# Side-chain substitutions in a minibinder against a HicB antitoxin

The target is a HicB family toxin-antitoxin system antitoxin from Chromatium okenii, or possibly one domain of it. The binder is a 79-residue miniprotein.

Target sequence: MNTMIYRGYTAHVEYDERDQILFGRVLGIKAIIGFHGETVAELRQDFENAIDFMIEDCHKNGKNPEQPVDGKIMLDVPPEVHGAVLVAVQTAGTSLNQWAAKEPLIYLMFSTLPF

Starting binder sequence: SVEVFINGNKHFEIPLPEGEAGERGQLLALYYFILRLIEEVSPEEAEEARAELARLVADPDVSVTDLTRLAIRVMRRVR

Predicted structure:
Amino acid sequence: MNTMIYRGYTAHVEYDERDQILFGRVLGIKAIIGFHGETVAELRQDFENAIDFMIEDCHKNGKNPEQPVDGKIMLDVPPEVHGAVLVAVQTAGTSLNQWAAKEPLIYLMFSTLPF
Amino acid sequence: SVEVFINGNKHFEIPLPEGEAGERGQLLALYYFILRLIEEVSPEEAEEARAELARLVADPDVSVTDLTRLAIRVMRRVR
Repeated sequence: MNTMIYRGYTAHVEYDERDQILFGRVLGIKAIIGFHGETVAELRQDFENAIDFMIEDCHKNGKNPEQPVDGKIMLDVPPEVHGAVLVAVQTAGTSLNQWAAKEPLIYLMFSTLPF
Repeated sequence: SVEVFINGNKHFEIPLPEGEAGERGQLLALYYFILRLIEEVSPEEAEEARAELARLVADPDVSVTDLTRLAIRVMRRVR
């Protein structure tokens, strides 16, 4: 799994062959936080800057930064539940991707948007 | 609302009905964000991005990661 973690936020990271860059996005929150870089060091710096900026933006506007949905799943669950949670997360991850990607309403929305 | 932060800056916010949170709202926000970015690049780059956006939105398996990738690609070419 290609992930990066900073201040409790987890991001998916990926190599984009077409542009020959690394890019990532933060998981488990509503906001879209994207970042990129030509090296691992640049990628991490952009990631950390994006998180720091989002948190500062929230504080300037009197908001609490959004907490990741599954950012605490392994730390906050009692030990006797960890095994079941890990299986459920793997299953849910697959089902969520399949469900979201195949939801006809999302497809129709994109087909009817002004473009 | 869904907020878009790229390169350590808030670039876009789209007000969505309360029930539009989650991945569906993220896909919609990215779609509009990419359309806004297309206005800021050369005609050749805009045409390429428009074609890729059309392919992605026609794909029932499109993901938030796919649209984030395109948004970053277009943003790197903003004049």

The site centres on the target's strands, which carry Phe23, Arg25 and the stretch from Ile32 to His36. Acidic Glu14, Asp16 and Asp19 lie to one side, and a helix bearing Phe53, Met54 and Asp57 to the other. The starting binder pairs its first strand with target Ile32 and Gly34 and lays its third helix across Phe23 and Arg25.

All structures and binding outcomes described here are computed predictions, not measurements. Each variant is built on, and compared with, the running best, which is initially the starting design.

## 1. Arg24→Pro

Taken alone, the Arg24→Pro variant is predicted to bind the target less tightly than the running best. Binder Arg24, in the first helix, only grazes target Ile106, yet with proline the complex cannot be modelled reliably. Proline lacks the amide hydrogen used in helical hydrogen bonding, so a disturbed helix is a plausible cause. The substitution is discarded.

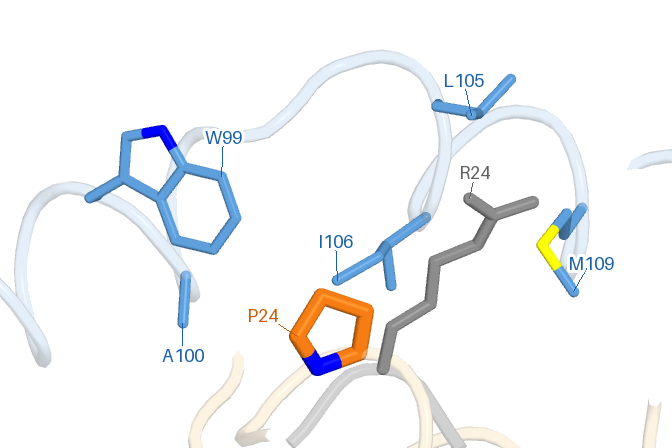
Arg24→Pro overlaid on the earlier pose near target Leu105, Ile106 and Met109, with the old side chain gray, the new one orange and target residues blue. Dashes in these pictures mark polar contacts in a single prediction; only those that persist from model to model count as bonds in the text.

## 2. Glu3→Pro/Phe5→Tyr

Glu3→Pro/Phe5→Tyr gives a better predicted binder. Both positions lie in the binder's first strand and retain their backbone hydrogen bonds to the target. Glu3 forms a salt bridge with target Lys63 but sits near the like-charged Asp57; Pro3 gives up both and rests against Ala31. Tyr5 keeps the phenylalanine's contacts with target Ile33, Phe53, Met54 and Asp57, leaves Ala31, and adds a hydrogen bond to Asp57.

The binder repositions, losing contacts with target Lys30 and Phe110. Replacing a repulsion near Asp57 with a hydrogen bond may explain the gain, although neither substitution can be credited separately. This variant becomes the running best.

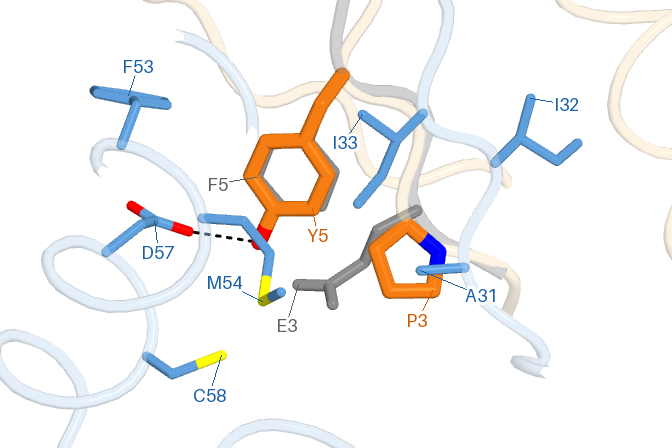
Glu3→Pro/Phe5→Tyr with target Ala31, Ile32, Ile33, Phe53, Met54 and Asp57.

## 3. Val2→Leu/Arg76→His

When introduced into this binder, Val2→Leu/Arg76→His is predicted to impair binding severely. In the binder's strand, Leu2 meets target Lys30 where valine meets Ile32. In the third helix, Arg76 lies against target Ile21 and His36, whereas the shorter histidine scarcely reaches His36 and Glu38. New contacts in the altered pose apparently fail to compensate. Either substitution could be responsible, and neither is kept.

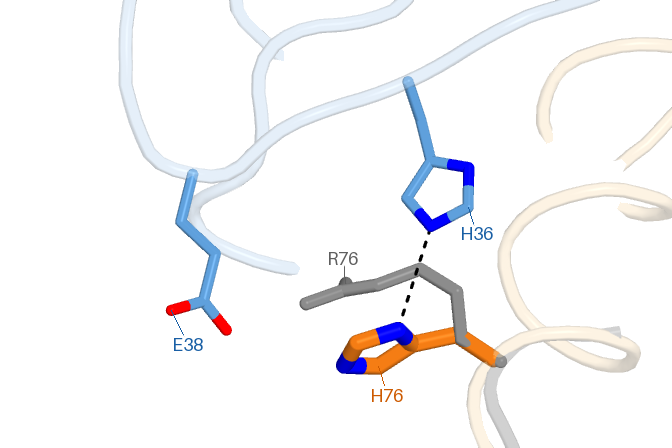
Arg76→His beside target His36 and Glu38, with the old binder overlaid on the new pose.

## 4. Gly8→Ala

Between the running best and the Gly8→Ala variant, neither is predicted to be the clearly better binder. Gly8, in the loop after the binder's strand, has no persistent target contact. The added methyl group reaches target Asn49 as the binder moves, but a small nonpolar contact with a polar residue probably offers little. Glycine stays.

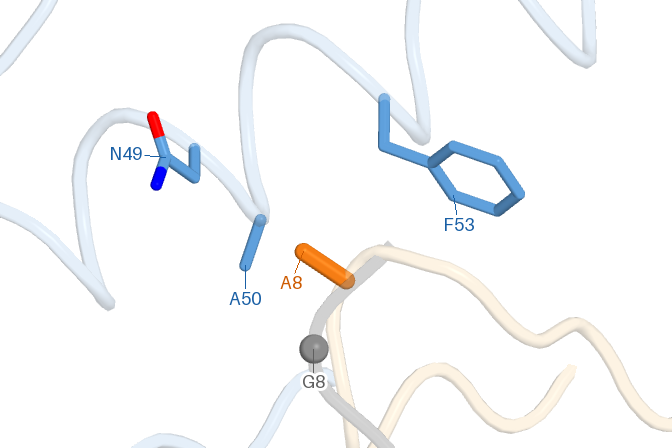
Gly8→Ala near target Asn49, Ala50 and Phe53, with the old binder overlaid on the new pose.

## 5. His11→Thr

For His11→Thr, the computed call is no appreciable difference. Binder His11, in the same loop, touches target Phe53 and Asp57 and hydrogen-bonds to the latter. Threonine makes no lasting contact in the adjusted pose, which suggests that these loop interactions are dispensable here. The running best is unchanged.

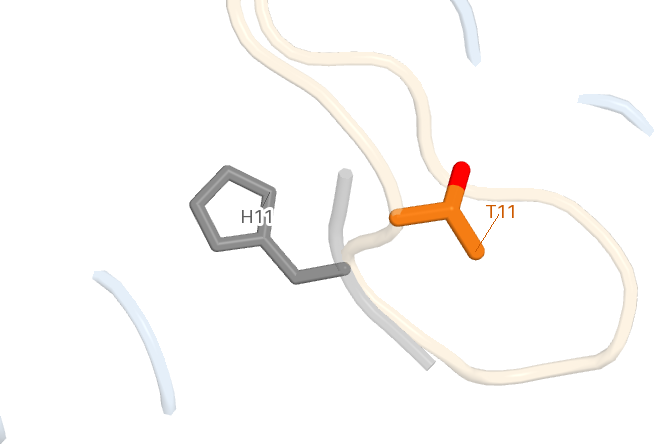
His11→Thr with the old binder overlaid on the new pose and no target residue close enough to be drawn.

## 6. Thr68→Ile

On its own, the Thr68→Ile variant is expected to bind less tightly than the running best. Binder Thr68, in the third helix, lies against target Arg25. Isoleucine retains that contact and adds Ile32, while the displaced binder gains contacts with target Phe110 and Phe115. These additions do not explain the decline, though the larger side chain may seat the helix less well. Threonine is retained.

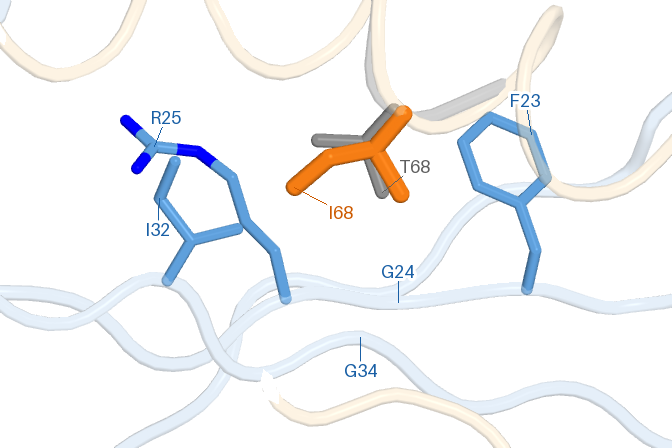
Thr68→Ile near target Phe23, Arg25 and Ile32, with the old binder overlaid on the new pose.

## 7. Thr65→Ser

Thr65→Ser yields a worse predicted binder. Binder Thr65, a helical turn before Thr68, hydrogen-bonds to target Arg25 and leans on Phe23. Serine preserves the hydrogen bond but, lacking the methyl group, loses the ring contact, and the binder moves. A hydroxyl alone therefore seems insufficient, and the substitution is dropped.

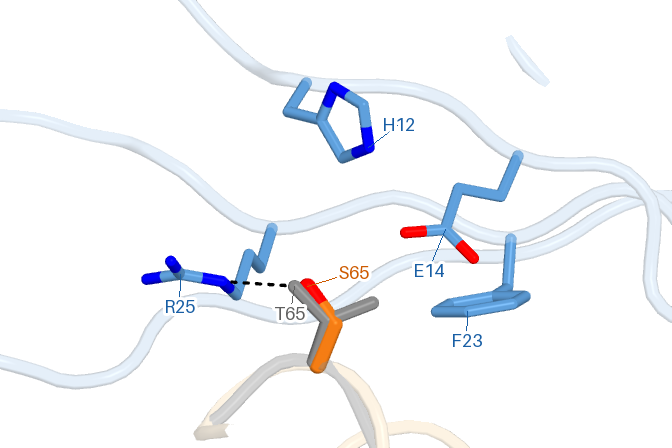
Thr65→Ser near target Phe23 and Arg25, with the old binder overlaid on the new pose.

## 8. Ile6→Val

Introducing Ile6→Val impairs predicted binding. Binder Ile6, just beyond the strand, covers target Gly34, which the shorter valine only brushes. Glycine has no side chain to meet its partner, so the binder probably has to supply the reach. A salt bridge between binder Arg76 and target Glu38 in the new pose does not offset the loss. Isoleucine stays.

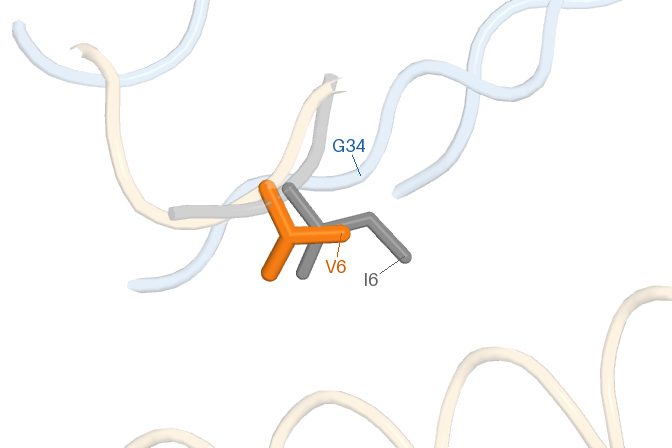
Ile6→Val beside target Gly34, with the old binder overlaid on the new pose.

## 9. Val4→Met/Ala29→Met

Of the running best and the Val4→Met/Ala29→Met variant, the running best is predicted to be much the better binder. Binder Val4, in the strand, contacts target Ile32, while Ala29, in the first helix, only just reaches it. Both methionines press against Ile32, and the binder settles differently. Crowding is a reasonable inference, but it cannot be assigned to either position. Both substitutions are discarded.

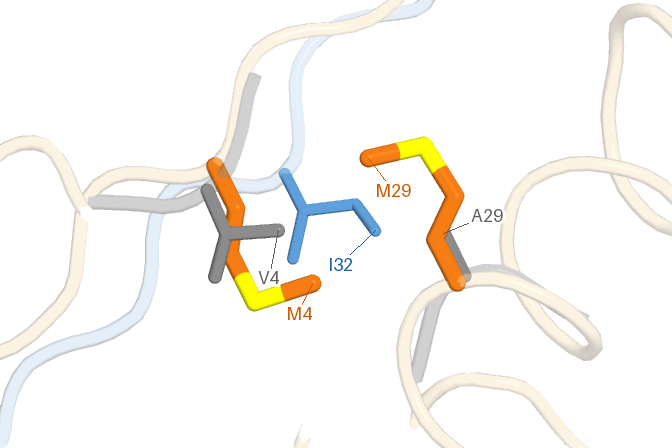
Val4→Met/Ala29→Met around target Ile32, with the old binder overlaid on the new pose.

## 10. Lys10→Leu/Thr65→Asp

For Lys10→Leu/Thr65→Asp, the computed call is far worse. Binder loop residue Lys10 skims target Phe53, and leucine makes only marginal contact with Phe53 and Asp57. Binder Asp65 still meets target Phe23 and turns the hydrogen bond with Arg25 into a salt bridge, in an altered pose. These contacts do not explain the loss. Partly burying a carboxylate beside an aromatic ring may be costly, but the leucine could also contribute. Neither is kept.

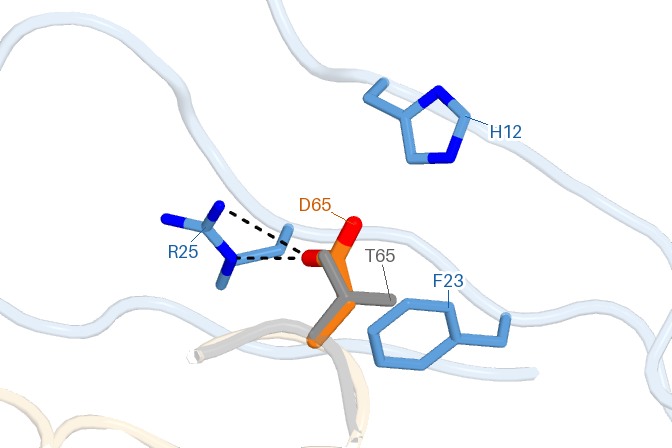
Thr65→Asp near target His12, Phe23 and Arg25, with the old binder overlaid on the new pose.

## 11. Val4→Ile/Arg69→Tyr

The Val4→Ile/Arg69→Tyr variant is expected to bind about as tightly as the running best. Binder Ile4 maintains the contact with target Ile32. In the third helix, Arg69 forms a salt bridge with target Glu14 and touches Asp16 and Phe23; tyrosine instead lies against Glu14, Phe23 and Gly24.

As the binder resettles, its Ile72 gains target Gly34 and Phe35, while its Thr65 leaves Phe23 and its Arg73 leaves Arg18. Gains and losses may cancel, and the pair is not carried forward.

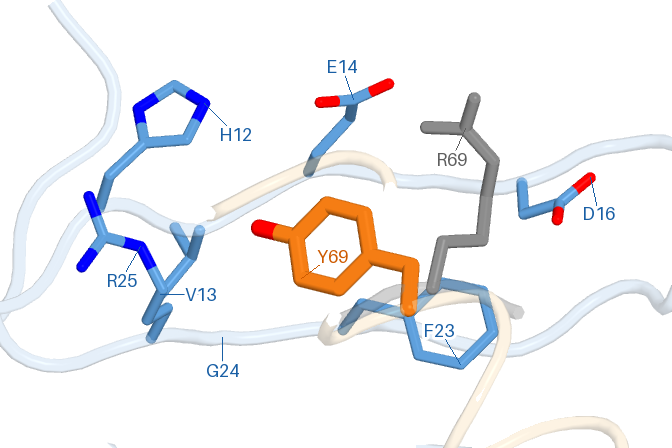
Arg69→Tyr with target Glu14, Asp16, Phe23 and Gly24.

## 12. Ala29→Tyr

Ala29→Tyr produces a far worse predicted binder. Binder Ala29 makes only glancing contact with target Ile32, and with tyrosine no dependable complex emerges. Together with the variant containing Met29, this suggests that the space beside Ile32 is too tight for a large side chain. Alanine remains.

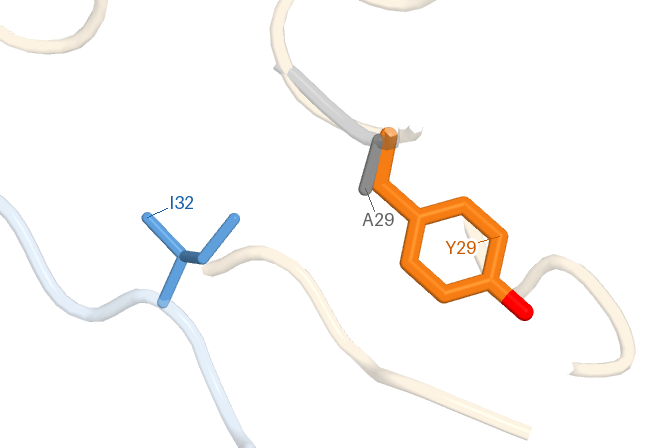
Ala29→Tyr beside target Ile32, with the variant overlaid on the earlier pose.

## 13. Asn7→Gly

In this binder, Asn7→Gly is predicted to improve binding. Binder Asn7 hydrogen-bonds to target His36 in the starting design but has no stable partner in the running best. Gly7 forms a backbone hydrogen bond with target Gly34, extending the strand pairing, and binder Lys10 settles against target Phe53. Glycine's conformational freedom may let the loop approach more comfortably. This variant becomes the running best.

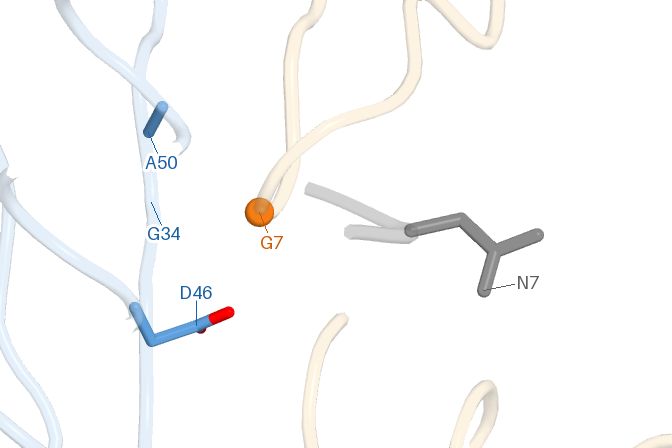
Asn7→Gly near target Gly34, Asp46 and Ala50, with the old binder overlaid on the new pose.

## 14. Tyr5→His

Of the running best and the Tyr5→His variant, the better predicted binder is the running best. Binder His5 keeps the backbone pairing and the contacts with target Ile33 and Phe53, and it adds Ala50. However, it loses Met54 and Asp57, including the hydrogen bond, and binder Lys10 parts from target Phe53 and Asp57. The smaller, more polar ring probably fills this largely hydrophobic site less well. Tyrosine stays.

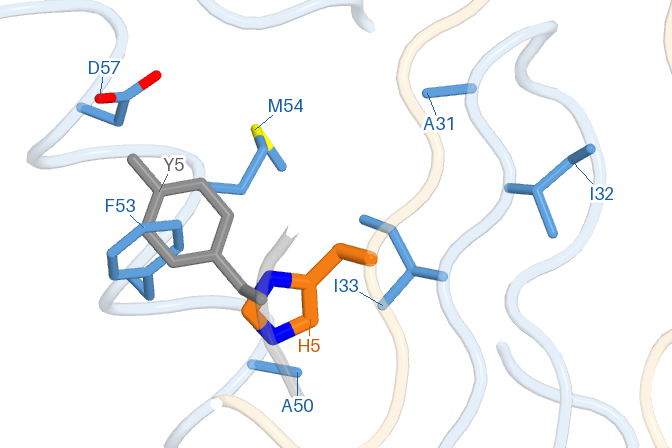
Tyr5→His with target Ile33, Ala50, Phe53, Met54 and Asp57.

## 15. Val4→Ile

For Val4→Ile, the computed call is better. Both binder residues contact target Ile32, and isoleucine adds a carbon while keeping the β-branching that suits a strand. The adjacent binder loop rearranges: Asn9 meets target Phe53 and His11 hydrogen-bonds to Asp57, while Gly7 loses its bond to Gly34 and Lys10 leaves Phe53 and Asp57.

A snugger fit against Ile32 is plausible, although the contacts do not establish it. The earlier neutral result with Ile4 involved Tyr69 and lacked Gly7, so it did not isolate this effect. This variant becomes the running best.

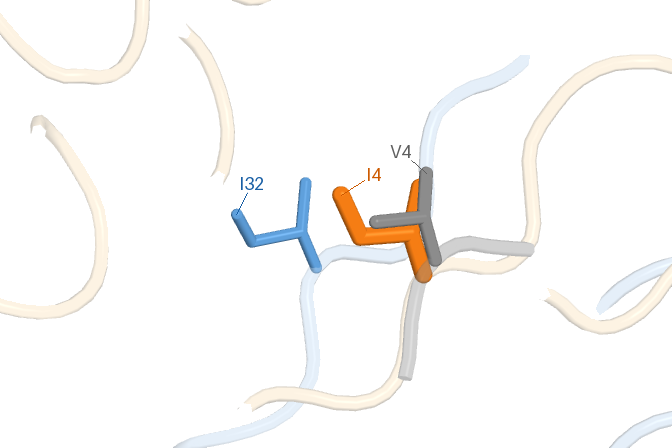
Val4→Ile beside target Ile32.

## 16. Asn9→Arg

Taken alone, the Asn9→Arg variant is predicted to bind less tightly than the running best. Binder Asn9 rests on target Phe53, which arginine hardly reaches. In the changed pose, binder Lys10 regains its salt bridge with target Asp57, but binder His11 leaves Asp57 and binder Ile72 leaves Gly34. The long, charged side chain may unsettle the loop and the packing nearby. Asparagine is retained.

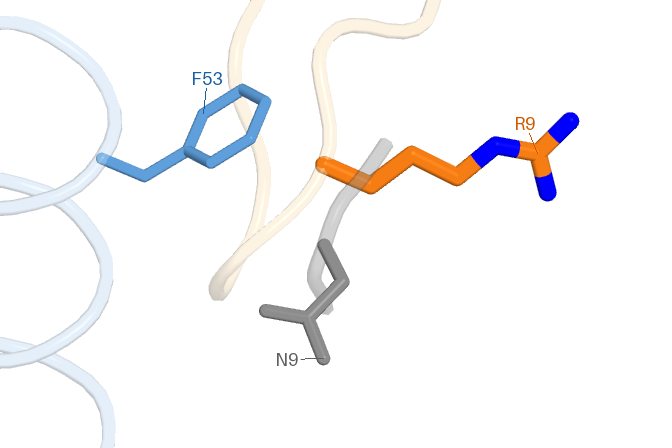
Asn9→Arg beside target Phe53, with the old binder overlaid on the new pose.

## The final design and what the target favors

The best design overall carries Glu3→Pro/Val4→Ile/Phe5→Tyr/Asn7→Gly. It is predicted to bind far better than the starting design, and its interface is modelled with confidence.

Final binder sequence: SVPIYIGGNKHFEIPLPEGEAGERGQLLALYYFILRLIEEVSPEEAEEARAELARLVADPDVSVTDLTRLAIRVMRRVR

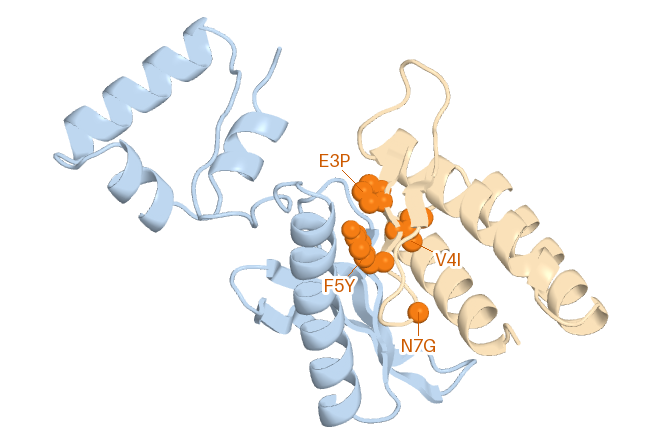
The final complex, with the target pale blue, the binder pale orange and side chains that differ from the start shown as orange spheres.

The predictions favor a binder strand that pairs with target Ile32 and Gly34. Binder Val2, Ile4 and Leu30 surround Ile32 with aliphatic side chains, while Gln26 hydrogen-bonds to the target backbone at Ile29 and Lys30. Binder position 5 suits a large aromatic ring that spans target Ile33, Phe53 and Met54, with tyrosine's hydroxyl available to Asp57 and an uncharged Pro3 nearby. Position 6 favors isoleucine's reach, and position 7 glycine. The loop beyond tolerates Ala8 or Thr11 but not Arg9.

The binder's third helix carries the other half of the interface. Threonine is favored at positions 65 and 68, beside target Phe23 and Arg25, and Ile72 provides nonpolar cover over Phe23, Gly34 and His36. Binder Arg69 and Arg73 complement the target's acidic Glu14, Asp16 and Asp19, though Arg69 may be replaceable, and Arg76 reaches Ile21 and His36.

The predictions argue against proline at binder position 24, bulk at 29 or 68, and smaller side chains at 5, 6 or 65. Additional contacts alone are a poor guide, since several variants gain them and still bind worse in the model.